Mutations in a minibinder against a CENP-V/GFA domain-containing protein, one trial at a time

The target is a CENP-V/GFA domain-containing protein from Orbaceae.

Target sequence: MITGNCLCGEVVYQLNSDIKTIVFCHCSRCRKQTGTAFNASAIIKKTDLTFIRGESNIKIYAKNGVNRHFCSNCGSHIFSVRDNDSNTYRLRIGLINEPIMTEDRIHIYTDSKANWDNICDGYTQYPDAINPSNLTSNNS

Starting binder sequence, 81 residues: GKPIKLFKKLMKMARKVEKSGLKDKKLKKKLIKKLKKAQKDKGDMNDVEIEYKVKKVLSKKDPKAFALKVRRTLTEALFPF

This is the structural model for those sequences.
């Protein structure tokens, strides 16, 4: 069973699926949001996330079609979601209590990587979007 | 579709600047102005961040490196994770 909580413990959730993919996003928006080198998120379905406690304590920073959800008391970021992909959550894995075992881990927006942090893990790196072909397929 | 249309428009300009060997200074200046606007309007970036990223674009003296840096800067502004 996968559980997570914010720093102050007011927000508690359960994830009803395994974590299959981890994305390390190095873009400047993610670095501003986290105050560190990257955002580490699990890609999950909205329906797999169940709030046990404190969903009403979540605030949203909504800008440019990205909705960043965080605990209003302690500031812990919980997940983000795009308006145009509202059923897919980017769940912040730093709040998860159990070991995460997936080897499907990727780095995106490495062109914006912090100069003071090195990627040494051997996982695939994309200089920009998670899937460059999806950038062109959004033409339709 | 609106972000894709903007992306295609600016990349067409960037490829023209690239093919000129960065010598079409009028088109380069126009491209940079539009890149700044995209970062502000779509990327939600402040002027300090925008100038820093533009400085990185302008530091590229190789035409292919310049166009590539324009692409990556524009992608980050238009297509958030």
């Amino acid at each position: 069973m996968i559980t997570g909580n914010c720093l102050c413990g007011e927000v508690v959730y359960q994830l009803n699926s395994d974590i299959k993919t981890i994305v390390f996003c190095h873009c400047s928006r993610c670095r501003k949001q986290t105050g560190t080198a990257f955002n580490a998120s699990a890609i999950i379905k909205k329906t797999d996330l169940t709030f046990i406690r404190g969903e009403s304590n979540i605030k949203i920073y909504a800008k440019n079609g990205v909705n960043r959800h965080f605990c209003s008391n302690c500031g812990s970021h919980i997940f983000s979601v795009r308006d145009n992909d509202s059923n897919t959550y980017r769940l912040r894995i730093g709040l998860i209590n159990e070991p995460i075992m997936t080897e499907d881990r990727i780095h995106i927006y490495t062109d914006s990587k912090a100069n003071w942090d090195n990627i040494c893990d051997g996982y695939t790196q994309y200089p920009d979007a998670i899937n460059p072909s999806n950038l062109t397929s959004n033409n339709s | 579709g609106k972000p894709i249309k903007l992306f295609k428009k600016l990349m067409k300009m960037a490829r023209k600047v690239e093919k000129s060997g960065l010598k079409d200074k009028k088109l380069k200046k126009k491209l940079i102005k539009k890149l700044k606007k995209a970062q502000k309007d779509k990327g939600d970036m402040n002027d300090v961040e925008i100038e820093y990223k533009v400085k990185k674009v302008l530091s590229k003296k190789d035409p292919k490196a310049f166009a590539l840096k324009v692409r990556r800067t524009l992608t980050e502004a238009l297509f958030p994770f």

All structures here are computer models, and each verdict on binding is a prediction made from those models, not a lab measurement.

Trial 1 puts G43E + E76K + F79Y into the starting design. The way I see it, G43E + E76K + F79Y is predicted to be a large loss for binding. In the starting design, the binder's Glu76, on helix 4, hydrogen-bonds to the target's Ser28 and Ser112 and packs against Cys27 and Tyr109. Phe79, in the C-terminal tail, packs on the target's Leu135, while Gly43 only grazes Arg29 and Asn64. With the mutations in, the model finds no placement clear enough to read contacts from. My guess is that reversing the charge at 76 hurts, but the three changes can't be separated. The starting design stays the working design.

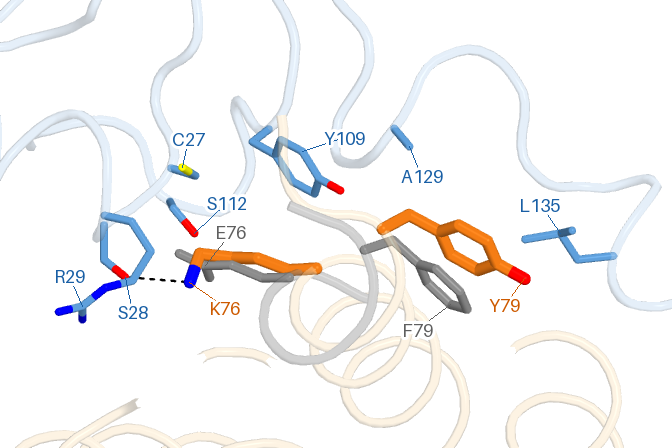
Close-up of E76K and F79Y, with the old side chains in gray, the new ones in orange and target residues including Ser28, Tyr109, Ser112 and Leu135 in blue. Only one of the repeated predictions is pictured each time, with dashes for its possible hydrogen bonds; a bond that most other predictions lack is treated as absent in the text.

Trial 2 goes back to the starting design and tries K42T + R72Y + F81Y. Introduced into this binder, K42T + R72Y + F81Y is predicted to be an improvement for binding. Thr42, at the end of helix 2, loses a backbone hydrogen bond to the target's Asn64. Tyr72, on helix 4, still packs on Asp111 and Pro127 and now reaches Asp128 too. Tyr81, the last residue, keeps most of Phe81's packing (Val23, Cys25, Ile43, Arg90, Ile108), drops Ser41, and adds a backbone hydrogen bond to Arg82. Nearby, the binder's Thr75 gains a hydrogen bond to Asp128. The wider aromatic contact at 72 may be part of the gain, though nothing isolates it. All three mutations carry forward.

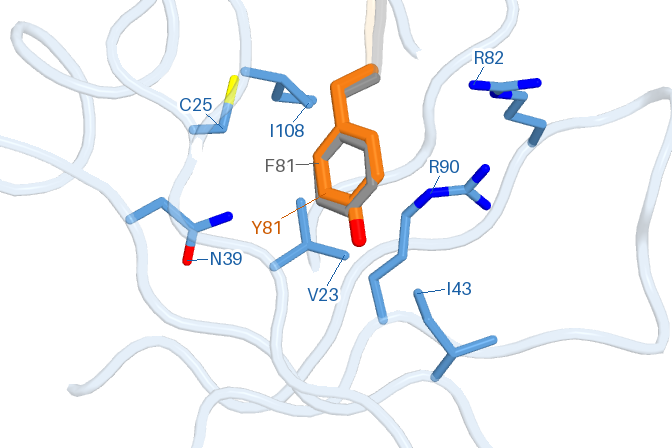
Close-up of F81Y with target residues including Val23, Cys25, Arg82, Arg90 and Ile108.

Trial 3 changes the same positions again: T42Y + Y72R + Y81Q. For the T42Y + Y72R + Y81Q variant, the interface with the target is predicted to bind far worse. Tyr42 regains the backbone hydrogen bond to Asn64, but Arg72 no longer touches Asp128, and Gln81 is left packing on Cys25, Ile108 and Tyr109, without Val23, Ile43 or Arg90. The binder's Asp44 also loses its salt bridge with the target's Arg29. A likely reason is that glutamine, polar and not aromatic, can't replace tyrosine's packing at 81. The working design doesn't change.

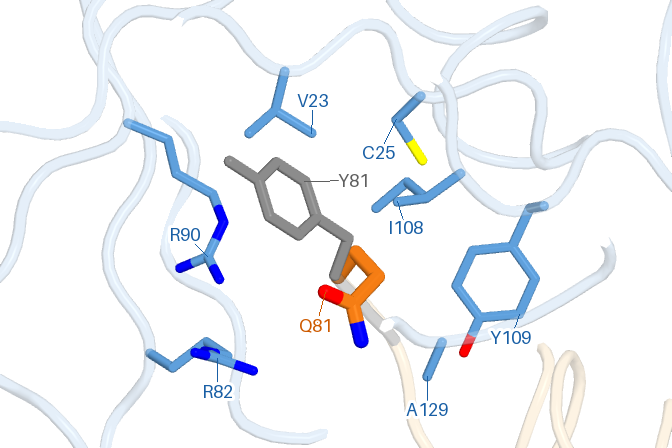
Close-up of Y81Q with target residues including Val23, Cys25, Arg90, Ile108 and Tyr109.

Trial 4 tests E49Q + F79M + Y81R. The way I see it, E49Q + F79M + Y81R is predicted to be a large loss for binding. Before the change, the binder's Glu49, on helix 3, pairs with the target's Lys32 and hydrogen-bonds to Ser28; Phe79 sits on Leu135; Tyr81 fills its mostly greasy patch beside Arg82 and Arg90. Afterward the modelled complex is too uncertain to say what touches what. One plausible problem is Arg81, which brings a positive charge to a spot that already has two arginines. None of the three mutations is kept.

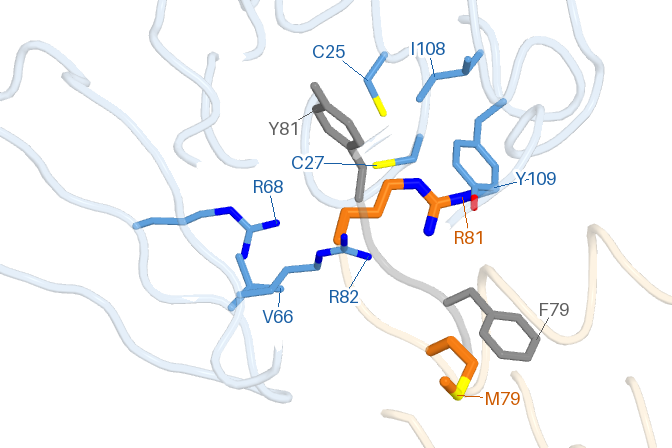
Close-up of Y81R and F79M with target residues including Cys25, Arg82, Ile108 and Tyr109.

Trial 5 combines K8P + R71F + P80E. Introduced into this binder, K8P + R71F + P80E is predicted to be a serious setback for binding. On paper Glu80 looks great: it forms salt bridges with the target's Arg29 and Arg68 and hydrogen-bonds to Asn64. Meanwhile Phe71, on helix 4, only brushes Asp128, where Arg71 had a salt bridge, and the binder's Asp44 gives up Arg29 for Lys63. Pro8, on helix 1, has no lasting contact. Losing the charge pair at 71 may matter, and the new contacts at 80 evidently don't rescue the set. The working design stands.

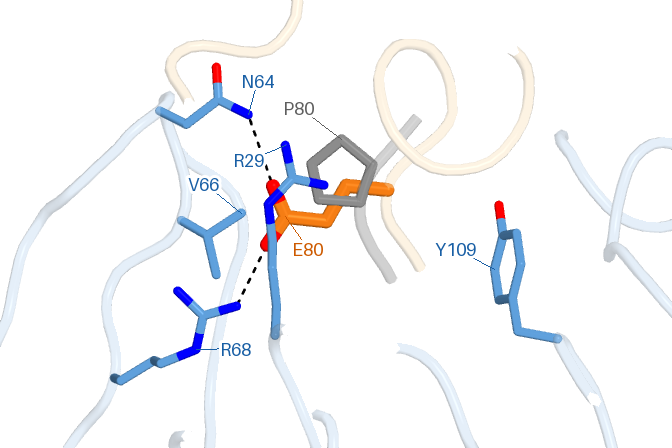
Close-up of P80E with target residues Arg29, Asn64, Val66, Arg68 and Tyr109.

Trial 6 tries A38V + M45F + N46T. For the A38V + M45F + N46T variant, the interface with the target is predicted to bind better. Positions 38 (helix 2) and 46 (the loop before helix 3) have no lasting target contact before or after. Position 45, in the same loop, does change: Met45 only grazes the target's Arg29, while Phe45 packs on it. Around it, Gly43 gains a backbone hydrogen bond to Lys63 and Asp44 a hydrogen bond to Asn64, while Lys53 swaps Ser112 for Ser28. A flat aromatic ring against an arginine is a sensible match, so Phe45 is a reasonable suspect, not a proven cause. All three carry forward.

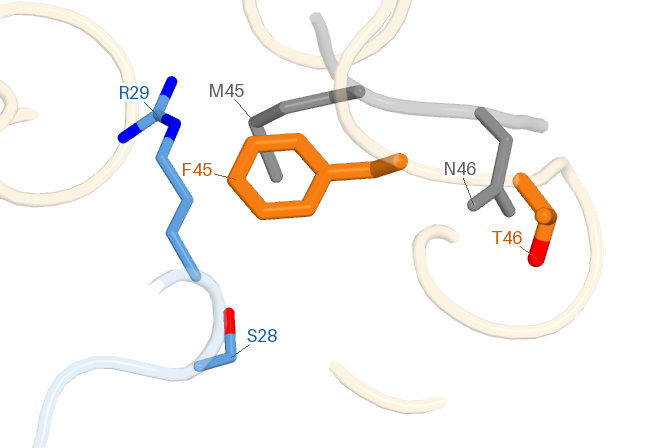
Close-up of M45F and N46T with target residues Ser28 and Arg29.

Trial 7 introduces K8P + K53L + F79N. The way I see it, K8P + K53L + F79N is predicted to be a large loss for binding. In the working design Lys8 has no lasting contact, Lys53 on helix 3 hydrogen-bonds to the target's Ser28, and Phe79 packs on Leu135 while its backbone bonds to Tyr109. The model can't place this variant with any certainty, so its contacts tell us nothing. Asparagine is smaller and more polar than phenylalanine, which probably suits Leu135 poorly. The working design is unchanged.

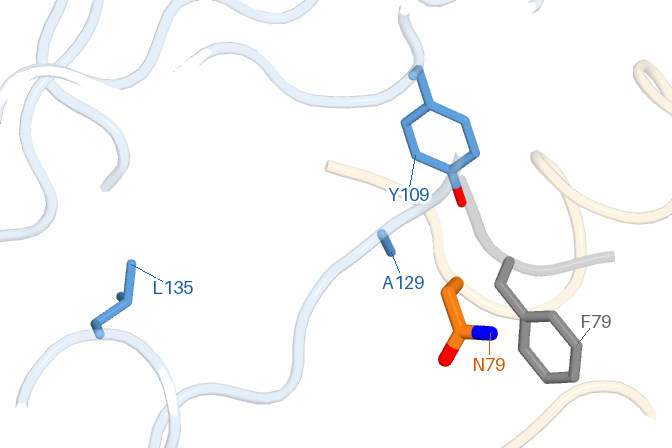
Close-up of F79N with target residues Tyr109, Ala129 and Leu135.

Trial 8 tests E76D + F79L + Y81R. Introduced into this binder, E76D + F79L + Y81R is predicted to be a serious setback for binding. Asp76 keeps the hydrogen bonds to the target's Ser28 and Ser112 but loses the packing on Cys27 and Tyr109. Leu79 only skims Tyr109 and no longer reaches Leu135. Arg81 leaves Val23, Arg90 and Ile108 and packs on Cys27 and Tyr109 instead. As before, a positive side chain beside the target's arginines is a likely trouble spot, though all three positions lose packing. Nothing is carried forward.

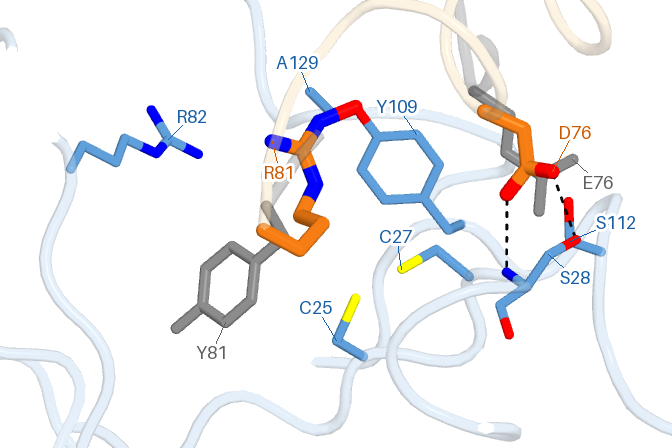
Close-up of Y81R and E76D with target residues including Cys25, Ser28, Arg82, Tyr109 and Ser112.

Trial 9 tries D44R + F45L + Y72M. For the D44R + F45L + Y72M variant, the interface with the target is predicted to bind far worse. The whole binder shifts in the model. Asp44 had a salt bridge with the target's Arg29; Arg44 keeps only a backbone hydrogen bond there and packs on Asn64 and Gly65. Leu45 merely grazes Arg29, and Met72 drops Pro127 and Asp128. The binder's Glu49 turns from Lys32 to Arg29. Placing arginine where an acid had faced an arginine probably causes repulsion. The working design stays put.

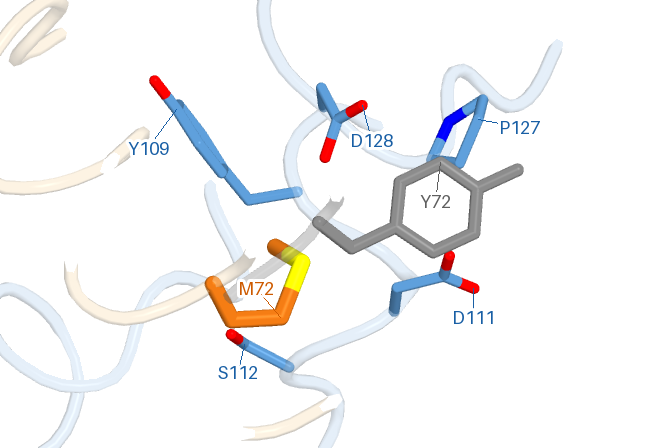
Close-up of Y72M with target residues Tyr109, Asp111, Ser112, Pro127 and Asp128.

Trial 10 combines F7M + K8A + G43P. The way I see it, F7M + K8A + G43P is predicted to be a loss for binding, though not a drastic one. Met7, on helix 1, picks up packing on the target's Thr136, and Ala8 brushes the same residue. Pro43 only grazes Lys63 and Asn64, without Gly43's backbone hydrogen bond to Lys63. That lost bond may contribute, but the contacts don't settle it. The working design is kept.

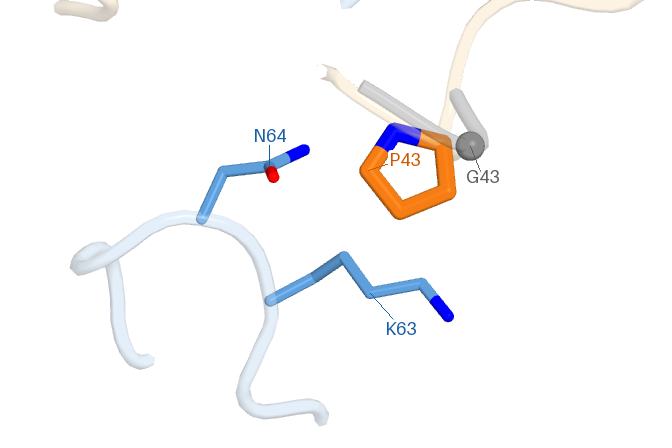
Close-up of G43P with target residues Lys63 and Asn64.

Trial 11 introduces I4S + G43W + E49D. Introduced into this binder, I4S + G43W + E49D is predicted to be a setback for binding, again a moderate one. Ser4, on helix 1, just touches the target's Leu135 and Ser137, and the binder's Lys8 gains contact with Thr136. Trp43 loses the backbone hydrogen bond to Lys63, as Pro43 did. Asp49 keeps the salt bridge with Lys32 but not the packing, perhaps because aspartate is shorter than glutamate. The working design remains.

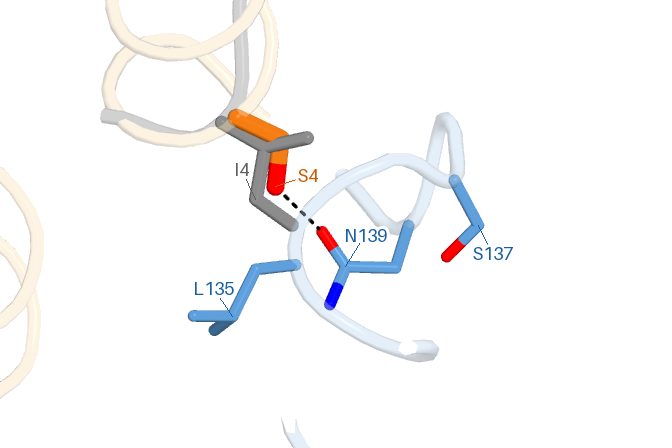
Close-up of I4S with target residues Leu135, Ser137 and Asn139.

Trial 12 tests F7V + E49W + E76V. For the F7V + E49W + E76V variant, the interface with the target is predicted to bind far worse. Phe7 has no lasting contact to lose, but Glu49 pairs with the target's Lys32, and Glu76 hydrogen-bonds to Ser28 and Ser112. The modelled placement becomes too vague to compare contacts. Swapping two acids for uncharged side chains likely costs polar contacts on this face. All three mutations are dropped.

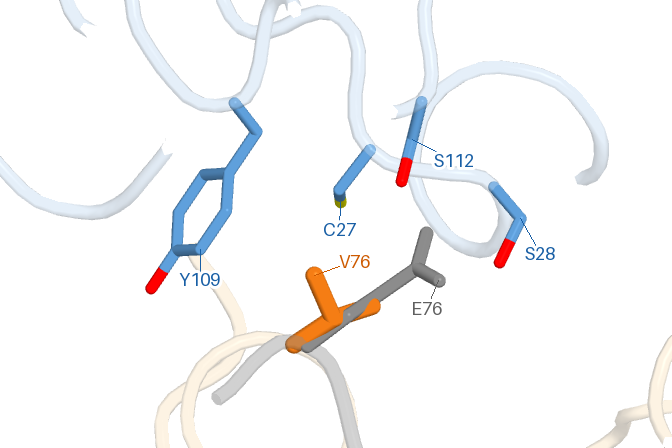
Close-up of E76V with target residues Cys27, Ser28, Tyr109 and Ser112.

Trial 13 tries D44S + E76Q + Y81T. The way I see it, D44S + E76Q + Y81T is predicted to be a large loss for binding. Gln76 keeps every contact Glu76 had. Ser44 still hydrogen-bonds to the target's Arg29 and Asn64, but without the salt bridge. Thr81 packs only on Arg90 and Tyr109, giving up Val23, Cys25 and Ile108. Threonine is small and not aromatic, so position 81 is a fair suspect. The working design doesn't change.

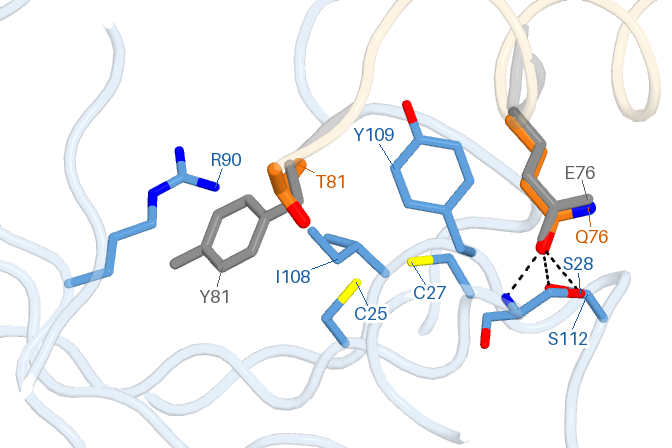
Close-up of Y81T and E76Q with target residues including Cys25, Ser28, Arg90, Ile108 and Ser112.

Trial 14 combines D44S + F45W + E76D. Introduced into this binder, D44S + F45W + E76D is predicted to be a serious setback for binding. Trp45 actually spreads further than Phe45, over the target's Ser28, Arg29 and Lys32. Asp76 keeps its hydrogen bonds but loses Cys27 and Tyr109, and Ser44 has no lasting contact at all. Losing the negative charge opposite Arg29 is a plausible cost that the larger ring doesn't repay. Nothing is kept.

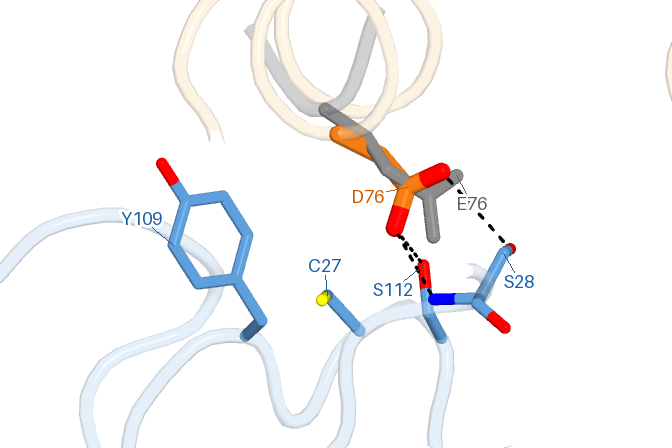
Close-up of E76D with target residues Cys27, Ser28, Tyr109 and Ser112.

Trial 15 puts tyrosine at three places: F7Y + D44Y + E76Y. For the F7Y + D44Y + E76Y variant, the interface with the target is predicted to bind far worse. Tyr7 grazes the target's Pro132. Tyr44 packs on Arg29, Lys63 and Asn64 but has no salt bridge. Tyr76 packs on Cys27, Tyr109 and Ser112, yet loses its hydrogen bond to Ser112, and the binder's Phe45 comes off Arg29. More packing doesn't seem to make up for two lost negative charges. The working design stands.

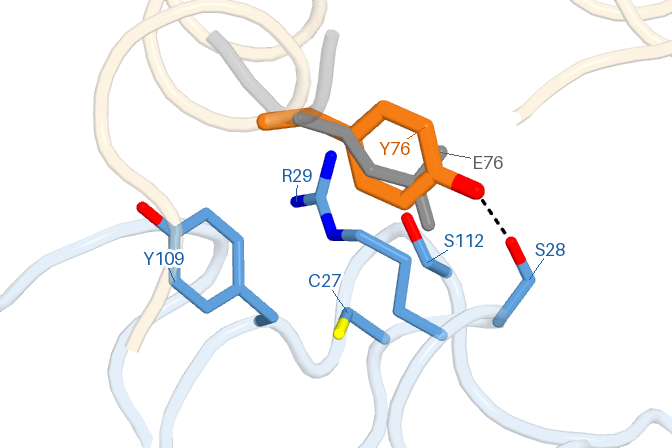
Close-up of E76Y with target residues Cys27, Ser28, Arg29, Tyr109 and Ser112.

Trial 16 tests K69Y + Y72F + E76I. The way I see it, K69Y + Y72F + E76I is predicted to be a large loss for binding. All three sit on helix 4. In the working design Lys69 has a salt bridge with the target's Asp111, Tyr72 packs on Asp111, Pro127 and Asp128, and Glu76 holds Ser28 and Ser112. The new complex has no dependable modelled arrangement. Losing the charged groups at 69 and 76 is the likelier problem, since Y72F is a much smaller change. The mutations are discarded.

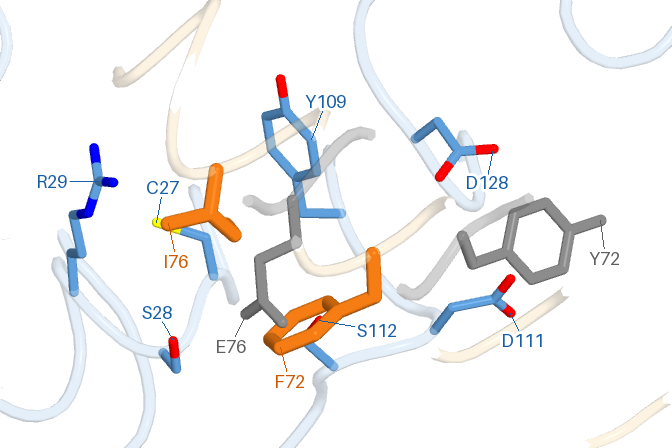
Close-up of E76I and Y72F with target residues including Ser28, Asp111, Ser112 and Asp128.

So the overall best is the design from trial 6, which carries A38V, K42T, M45F, N46T, R72Y and F81Y and is predicted to bind far better than the starting design.

Final binder sequence: GKPIKLFKKLMKMARKVEKSGLKDKKLKKKLIKKLKKVQKDTGDFTDVEIEYKVKKVLSKKDPKAFALKVRYTLTEALFPY

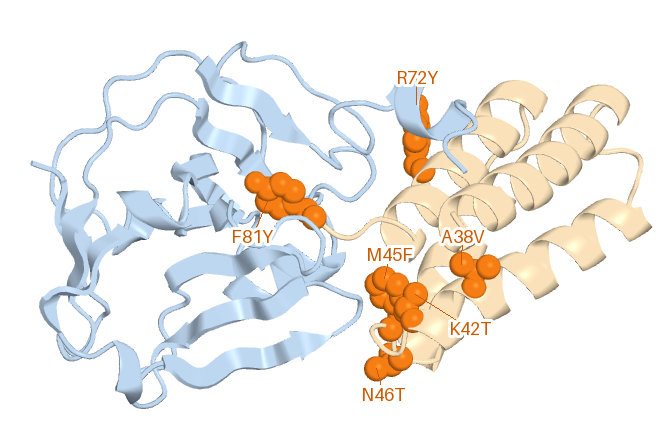
The whole final complex, with the target in pale blue, the binder in pale orange and the side chains that differ from the start as orange spheres.

What does this target want from a binder? Every trial changed three residues, so treat these as leanings. At 81, the predictions favor an aromatic side chain against Val23, Cys25, Arg90 and Ile108; every set with Gln, Arg or Thr there does far worse. At 76 they favor Glu, which combines hydrogen bonds to Ser28 and Ser112 with packing on Cys27 and Tyr109; Gln matches those contacts, but its only test is clouded by its partners. At 44 they favor Asp facing Arg29, and at 49 Glu facing Lys32. Phe at 45 suits Arg29, Tyr at 72 suits the Asp111, Pro127 and Asp128 patch, and Phe at 79 suits Leu135. Lys69 and Arg71 pair with Asp111 and Asp128, and Gly43 looks best left alone.

As for what to avoid, the predictions disfavor sets that put positive charge at 44, 76 or 81, or that remove the acids facing Arg29 and Lys32. Don't be won over by new contacts alone, either: P80E and F45W both gain them, in sets predicted to bind far worse.